# Tuning a minibinder against a bacterial CutC homolog

The starting design was a 69-residue minibinder that sat along the edge of a strand in a bacterial homolog of the copper homeostasis protein CutC. All structures and binding effects described here were computed, and none were measured.

Target sequence: MRSPKRGGLTPSLGVLKSVRQRVTIPVHPIIRPRGGDFCYSDGEFAAILEDVRTVRELGFPGLVTGVLDVDGNVDMPRMEKIMAAAGPLAVTFHRAFDMCANPLYTLNNLAELGIARY

Starting binder sequence: HFFEADIDEKTGKVVVEFAAGNNPMTVKAKVKRGIKKVKRLARKVANASDEESFDLFMELLELLNELSQ

In silico complex, binder last:
Amino acid sequence: MRSPKRGGLTPSLGVLKSVRQRVTIPVHPIIRPRGGDFCYSDGEFAAILEDVRTVRELGFPGLVTGVLDVDGNVDMPRMEKIMAAAGPLAVTFHRAFDMCANPLYTLNNLAELGIARY
Amino acid sequence: HFFEADIDEKTGKVVVEFAAGNNPMTVKAKVKRGIKKVKRLARKVANASDEESFDLFMELLELLNELSQ
Repeated sequence: MRSPKRGGLTPSLGVLKSVRQRVTIPVHPIIRPRGGDFCYSDGEFAAILEDVRTVRELGFPGLVTGVLDVDGNVDMPRMEKIMAAAGPLAVTFHRAFDMCANPLYTLNNLAELGIARY
Repeated sequence: HFFEADIDEKTGKVVVEFAAGNNPMTVKAKVKRGIKKVKRLARKVANASDEESFDLFMELLELLNELSQ
């Protein structure tokens, strides 16, 4: 159990814009619509997709996110939609890996998606 | 708040993960000099109160930006 209580939600638009205005180094915002688990409702997932698009439009080089299914495995269909929305952005699957039921299976699934892991 | 930094003095690579309150993000930078200054400011961020942590993190980002040029 590496970091079960690490918190913070998607940075506000104001914070995202401020970072883009003040630095050019590669910053990857973390997209997380609520605390708790990473098995999201359809509405919460729609919000994730909108935040991915916003981060992309603001010009960030990458982002961090992760979505699990009800069994605690990587939600492959939803992650594919995230990858499509992110386009050229680097996508990292950081927080949800700590919550996965099967880490080796998860590493294989992330490799199939082309996701960097920190 | 949450703050972790991995600073490789041999390569100048800096990886920071920050999640204070509502502003989680990660940063990768490669600094050309000033590692001691980066380490001192990173320690300040790590020890910061929740009230101070965001402003100190932004100072660290700006320092990394300067030293990566």

The binder's third strand and the loop before it paired, backbone to backbone, with the target from Pro26 to Ile30. Its second helix lay against the target's Val15, Val19, Arg22 and the loop from Val23 to Ile25, while binder residues Glu4 and Glu17 formed salt bridges with target Arg6. Each candidate carried one binder mutation and was compared with the current lead, initially this design.

## 1. Pro24 to Val

Pro24, in the loop before the third strand, rested against the target's Gly8, Leu9, Pro11 and Ile30 and made a backbone hydrogen bond with Ile30. With Val here, interaction with the target was predicted to be essentially unaffected, and the lead stayed.

Val kept that bond and the contacts with Gly8 and Ile30. It let go of Leu9 and Pro11, but binder Asn22 picked up Leu9, which may have compensated.

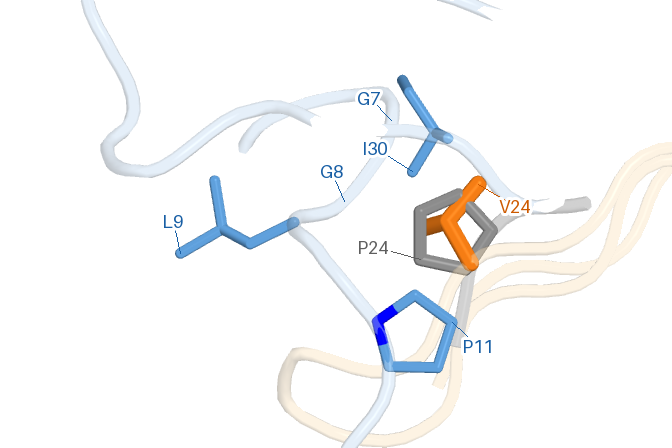
Pro24 to Val near target Gly8, Leu9, Pro11 and Ile30, with the old side chain gray, the new one orange and target residues blue. Dashes in these pictures mark polar contacts in a single prediction; only those that persist from model to model count as bonds in the text.

## 2. Ser68 to Thr

Ser68, near the end of the second helix, only grazed target Ile25. Our calculations indicated that Thr disfavored complex formation, so Ser was retained.

The candidate could not be placed reliably on the target. Thr branches close to the backbone and generally suits helices poorly, but the contacts offered no explanation.

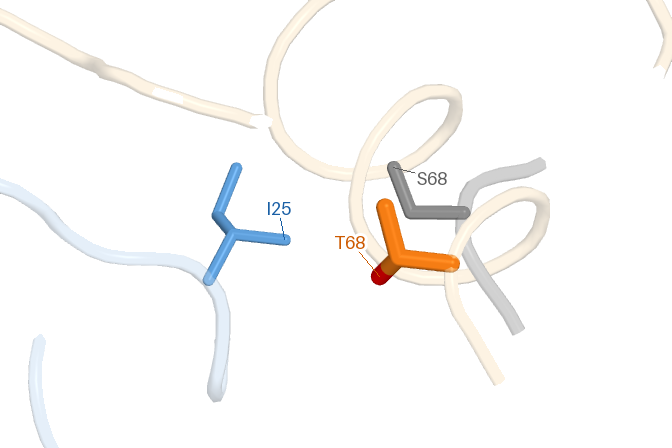
Ser68 to Thr beside target Ile25.

## 3. Asn65 to Arg

Asn65, also in the second helix, lay against target Val23 and Ile25 and hydrogen-bonded to Thr24 and to the backbone of Thr24 and Ile25. The Arg variant was predicted to associate less readily than the current lead and was dropped.

No dependable binding geometry emerged. A short amide can both donate and accept hydrogen bonds at an exposed loop, and the long, positive Arg probably could not reproduce that fit.

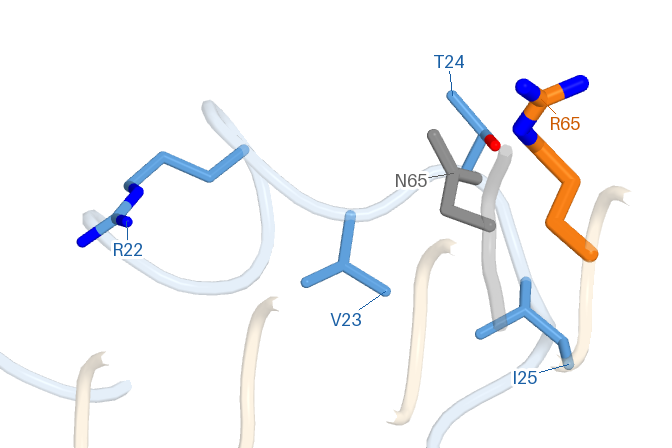
Asn65 to Arg alongside target Arg22, Val23, Thr24 and Ile25.

## 4. Met25 to Leu

Met25, in the third strand, nestled against target Val19 and Val27. With Leu in its place, the modelled interaction was disfavored, and Met stayed.

This complex was also too uncertain to read for contacts. Both residues are hydrophobic, so shape may have mattered: Met is slender and flexible, whereas Leu forks.

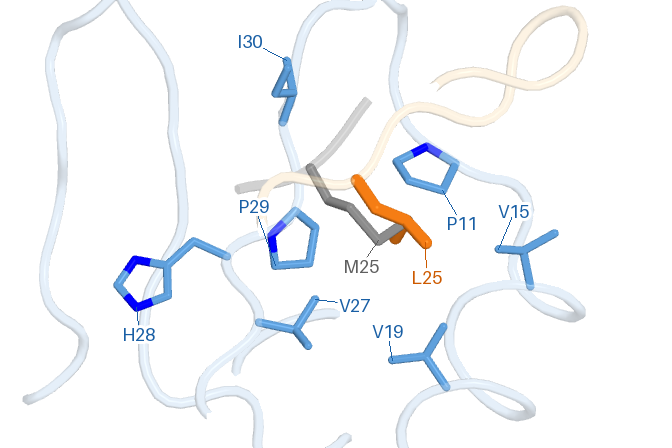
Met25 to Leu among target Val15, Val19, Val27 and Ile30.

## 5. Phe54 to Met

Phe54, in the second helix, leaned on target Val15. Our calculations indicated that Met was roughly neutral toward complex formation, and Phe was kept.

The variant's placement was uncertain, so this was weak evidence that a flexible hydrophobic chain could stand in for the ring.

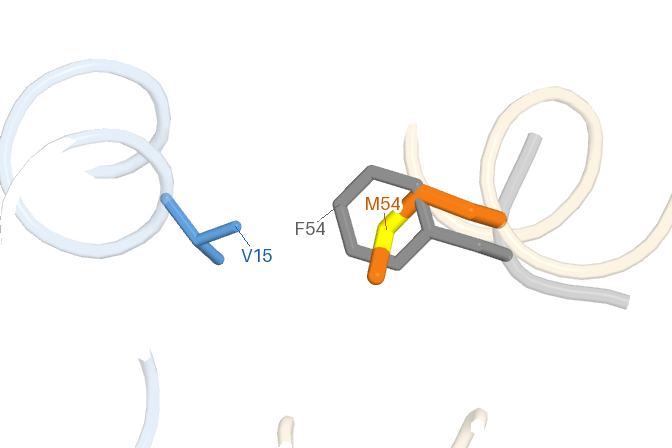
Phe54 to Met next to target Val15.

## 6. Asn23 to Leu

The binder's loop residue Asn23 also touched target Val15. The Leu variant was expected to associate about as readily as the current lead and was not adopted.

Leu kept that contact, while binder Phe2 reached target Arg2 and binder Pro24 reached target Thr10. A greasier partner for Val15 apparently offered little here.

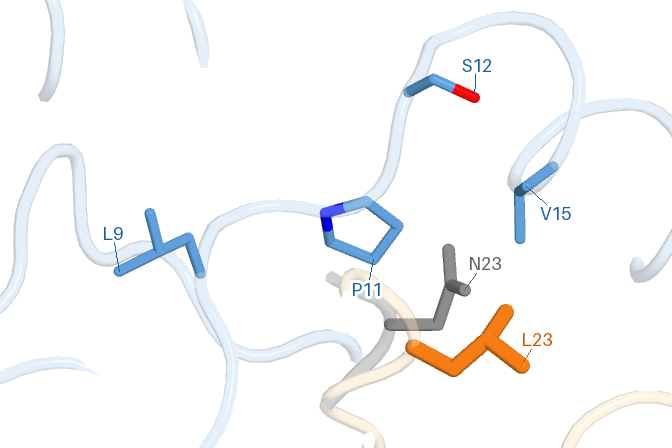
Asn23 to Leu near target Leu9, Pro11, Ser12 and Val15.

## 7. Ala19 to Leu

Ala19, earlier in the same loop, made only glancing contact with target Gly7. With Leu here, interaction with the target was predicted to be favored, and this candidate became the current lead.

Leu19 formed a backbone hydrogen bond with target Gly8, and binder Leu61 gained contact with target Val19. Because the new bond used main-chain atoms, the larger side chain probably helped indirectly, by settling the loop against the target's glycines.

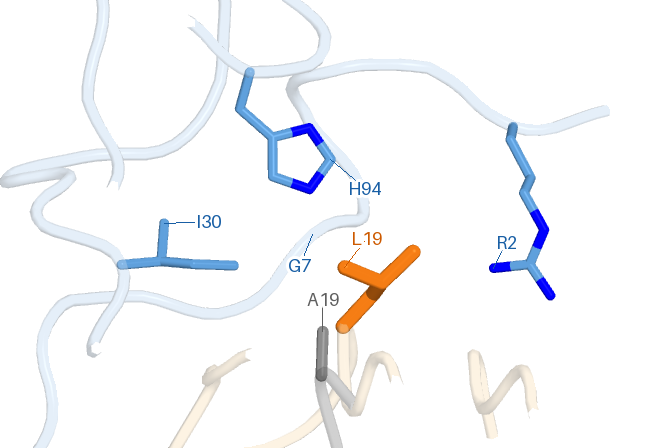
Ala19 to Leu with target Arg2, Gly7, Ile30 and His94.

## 8. Pro24 to Gly

Pro24 still sat against the target's Gly8, Leu9, Pro11 and Ile30, with its backbone bond to Ile30. Our calculations indicated that Gly strongly favored complex formation. The new lead carried Leu19 and Gly24.

Gly24 kept the Ile30 bond and added a backbone bond to target Leu9, as did binder Gly21. The binder's Asn23 lost target Val15, and its Leu61 lost target Val19. Proline lacks a backbone NH, but Val had one and brought no gain on the starting design. Glycine's small size and flexibility therefore seemed the likelier reason the main chains could meet.

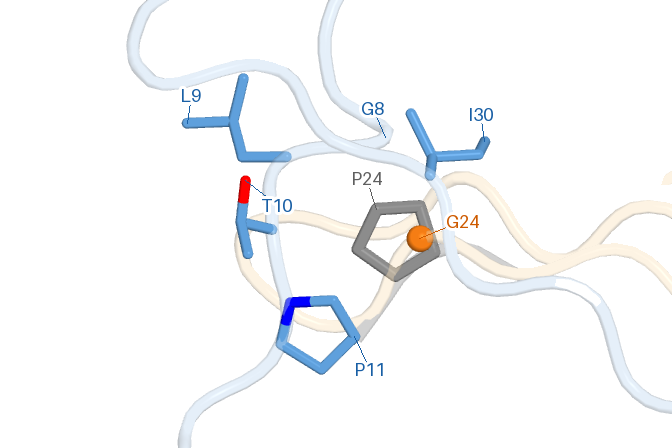
Pro24 to Gly beside target Gly8, Leu9, Thr10, Pro11 and Ile30.

## 9. Leu19 to Ile

Leu19 now lay against target Gly8 as well as bonding to its backbone. The Ile variant was predicted to associate far less readily than the current lead, so Leu remained.

Ile touched target Gly7 and Gly8, but its backbone bond was gone, as was the one from binder Gly21 to target Leu9. Binder Asn22 bonded to Leu9 instead, and binder Asn23 reached target Pro11 and Ser12. Branching next to the backbone may have pushed the loop into a less useful arrangement.

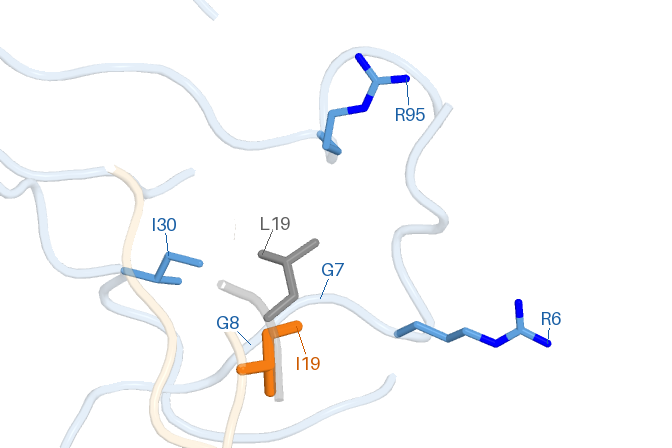
Leu19 to Ile near target Arg6, Gly7, Gly8 and Ile30.

## 10. Leu19 to Glu

This mutation put a negative charge where Leu19 contacted and bonded to target Gly8. In the modelled variant, interaction with the target was disfavored, and the lead was unchanged.

Glu touched target Gly7 and Gly8 and hydrogen-bonded to the Gly8 backbone, while binder Leu64 gained contact with target Ile25. The bond between main chains was lost, however, and no salt bridge appeared, so the charge may have gone uncompensated.

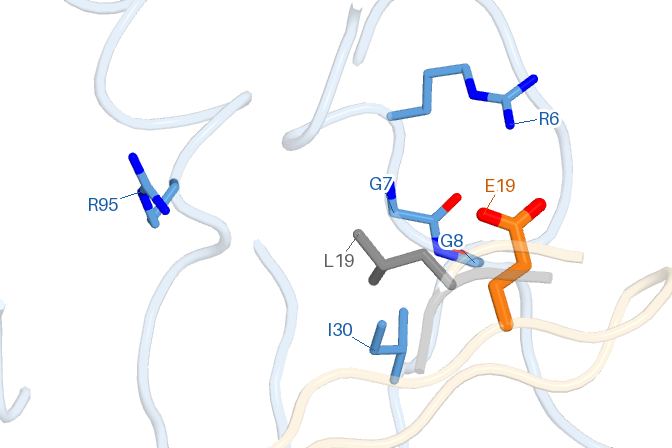
Leu19 to Glu near target Arg6, Gly7, Gly8 and Arg95.

## 11. Leu19 to Asp

Next, the shorter acid replaced Leu19 against target Gly8. Our calculations indicated that Asp strongly disfavored complex formation, and it was discarded.

Asp still touched Gly8 but made no hydrogen bond to it. Elsewhere, binder Glu4 formed a salt bridge with target Arg95, and binder Asn23 regained target Val15. Asp was probably too short to replace the lost bond as Glu partly had.

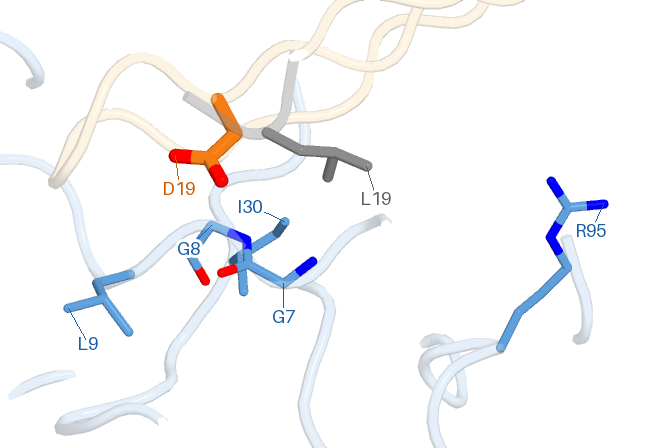
Leu19 to Asp near target Gly7, Gly8, Leu9 and Arg95.

## 12. Glu4 to Asp

Glu4, in the first strand, had begun paired with target Arg6 but had no persistent partner in the current lead. The Asp variant was computed to associate about as readily, and Glu was left in place.

Asp found no lasting contact either, as might be expected when an unengaged side chain is shortened and keeps its charge.

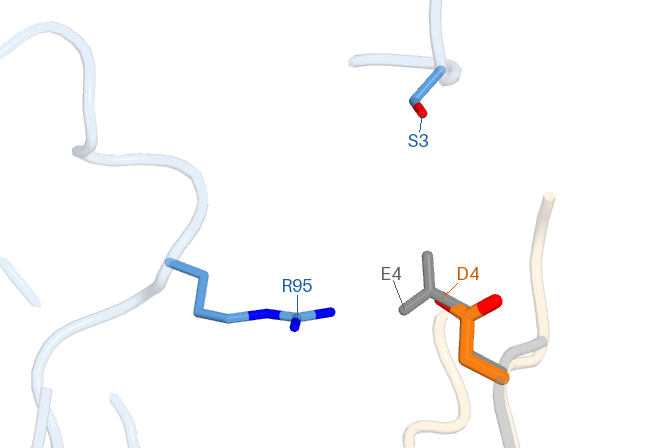
Glu4 to Asp with target Ser3 and Arg95.

## 13. Glu62 to Lys

Glu62, in the second helix, formed a salt bridge with target Arg22. With Lys here, interaction with the target was predicted to be heavily disfavored, so Glu stayed.

Lys merely brushed target Val23. Reversing the charge removed the salt bridge and put a positive group near the arginine, which likely accounted for the loss.

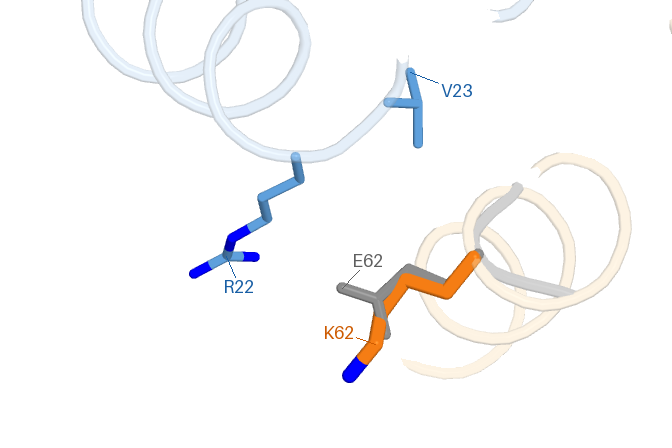
Glu62 to Lys beside target Arg22 and Val23.

## 14. Lys28 to Tyr

Lys28, in the third strand, made a backbone hydrogen bond with target Pro26 and touched target Tyr118. Our calculations indicated that Tyr favored complex formation. It joined Leu19 and Gly24 in the current lead.

Tyr kept the backbone bond and lay against target His28 and Arg117, while binder Leu61 settled onto target Val19, Val23 and Ile25. An aromatic ring suits strands and can lie against histidine and arginine, so it was plausibly a better neighbor for them than positively charged Lys.

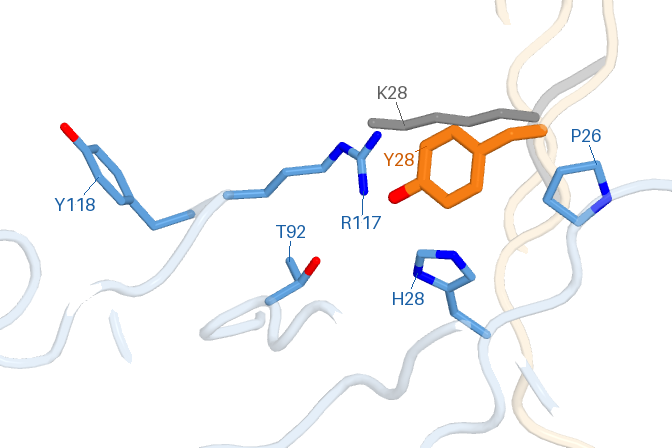
Lys28 to Tyr among target Pro26, His28, Arg117 and Tyr118.

## 15. Leu19 to Glu

Glu was tried again, now with Tyr28 present and Leu19 still touching and bonded to target Gly8. This variant was predicted to associate about as readily as the current lead, which was kept.

Glu again lost the bond between main chains, but it hydrogen-bonded to the backbone of target Gly7 and Gly8 and formed a salt bridge with target Arg6. Binder Glu17 also paired with Arg6, binder Tyr28 gained target Pro26, and binder Met25 lost target Val19. Finding a charge partner may explain why Glu broke even this time.

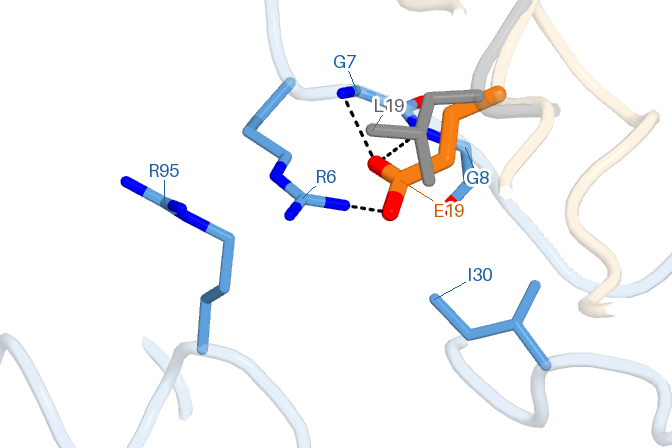
Leu19 to Glu in the Tyr28 design, near target Arg6, Gly7, Gly8 and Arg95.

## 16. Glu17 to Tyr

Glu17, in the second strand, no longer held any stable contact with the target. With Tyr substituted, the computed interaction was largely unaffected, and the mutation was not carried forward.

Tyr reached target Arg2, but binder Leu61 lost target Val23 and Ile25. The gain and the loss may have cancelled.

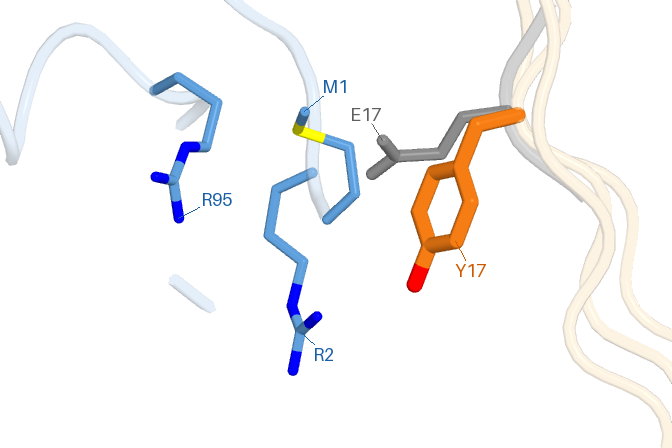
Glu17 to Tyr with target Met1, Arg2 and Arg95.

## 17. Leu64 to Phe

Leu64, in the second helix, only skimmed target Ile25 in the current lead. Our calculations indicated that Phe strongly disfavored complex formation, and Leu was retained.

Phe made fuller contact with Ile25, yet binder Leu61 lost target Val23, and binder Leu19 lost its backbone bond with target Gly8. The bulky ring may have shifted the whole binder, improving one local contact at the expense of others.

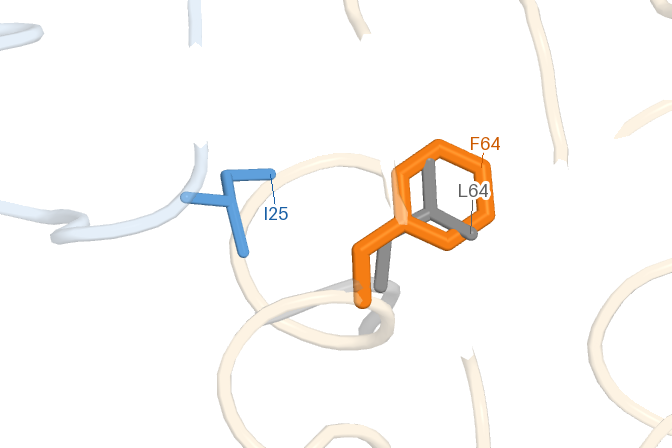
Leu64 to Phe next to target Ile25.

## 18. Leu61 to Ala

Leu61, also in the second helix, covered target Val19, Val23 and Ile25. The Ala variant was expected to associate about as readily as the current lead and did not replace it.

Ala scarcely reached Val23 and Ile25, while binder Met25 gained target Pro11 and binder Glu62 lay closer against target Arg22. Those adjustments may have offset the loss, and they suggested that a well-surrounded residue need not be essential.

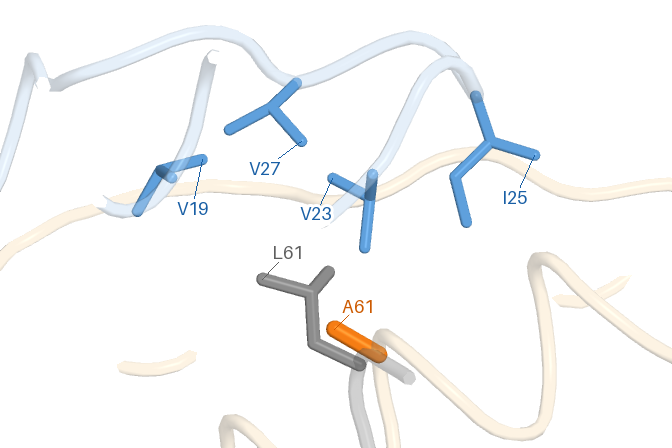
Leu61 to Ala facing target Val19, Val23, Ile25 and Val27.

## 19. Met58 to Leu

Met58, in the same helix, rested on target Val19 and Arg22. With Leu here, interaction with the target was predicted to be about the same, and Met stayed.

Leu kept Arg22 but lost Val19. The binder's Met25 and Leu61 also covered that valine, perhaps making the contact dispensable.

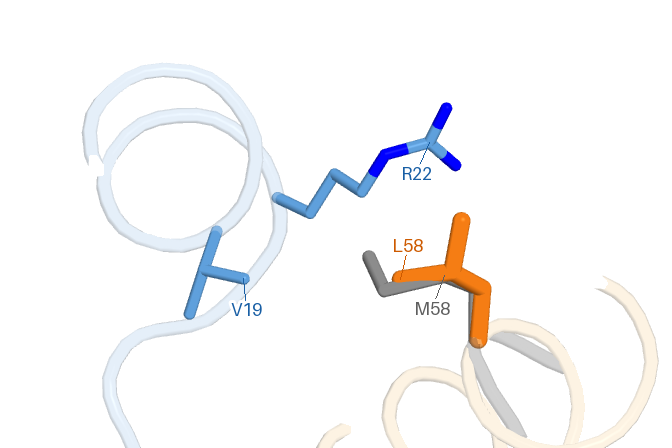
Met58 to Leu beside target Val19 and Arg22.

## The best design

The best design was candidate 14, which combined Ala19 to Leu, Pro24 to Gly and Lys28 to Tyr. It was predicted to bind far better than the starting design, and its interface was modelled with confidence.

Final binder sequence: HFFEADIDEKTGKVVVEFLAGNNGMTVYAKVKRGIKKVKRLARKVANASDEESFDLFMELLELLNELSQ

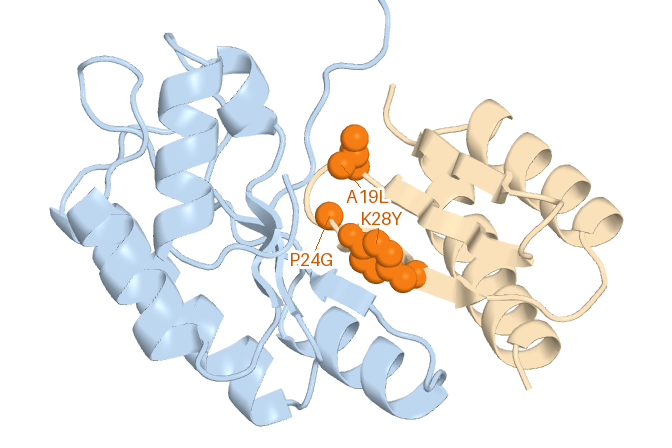
The whole final complex, with the target pale blue, the binder pale orange and the side chains that differ from the start as orange spheres.

## What this target wants from a binder

The predictions favored a binder that met the target's exposed backbone. The binder's Leu19, Gly21 and Gly24 bonded to the main chain of target Gly8 and Leu9, and its Gly24, Thr26 and Tyr28 paired with target Ile30, His28 and Pro26. Position 24 did best as glycine. Position 19 preferred Leu, with Ile and Asp the ones to avoid and Glu breaking even only when it reached target Arg6.

Among the other side chains, the predictions favored an aromatic ring at binder position 28, against target His28 and Arg117, and an acid at 62, facing target Arg22. They also supported keeping Met at 25 for the target's valines and Asn at 65 for its Thr24–Ile25 loop, although each rested on a single replacement with an uncertain structure.

The binder's hydrophobic helix positions 58 and 61, and less certainly 54, tolerated the nonpolar substitutes tried, while changes at 4, 17 and 23 made little difference. Along that helix, the predictions argued against a positive charge at 62 or 65, a bulky ring at 64 and, with no clear structural reason, Thr at 68.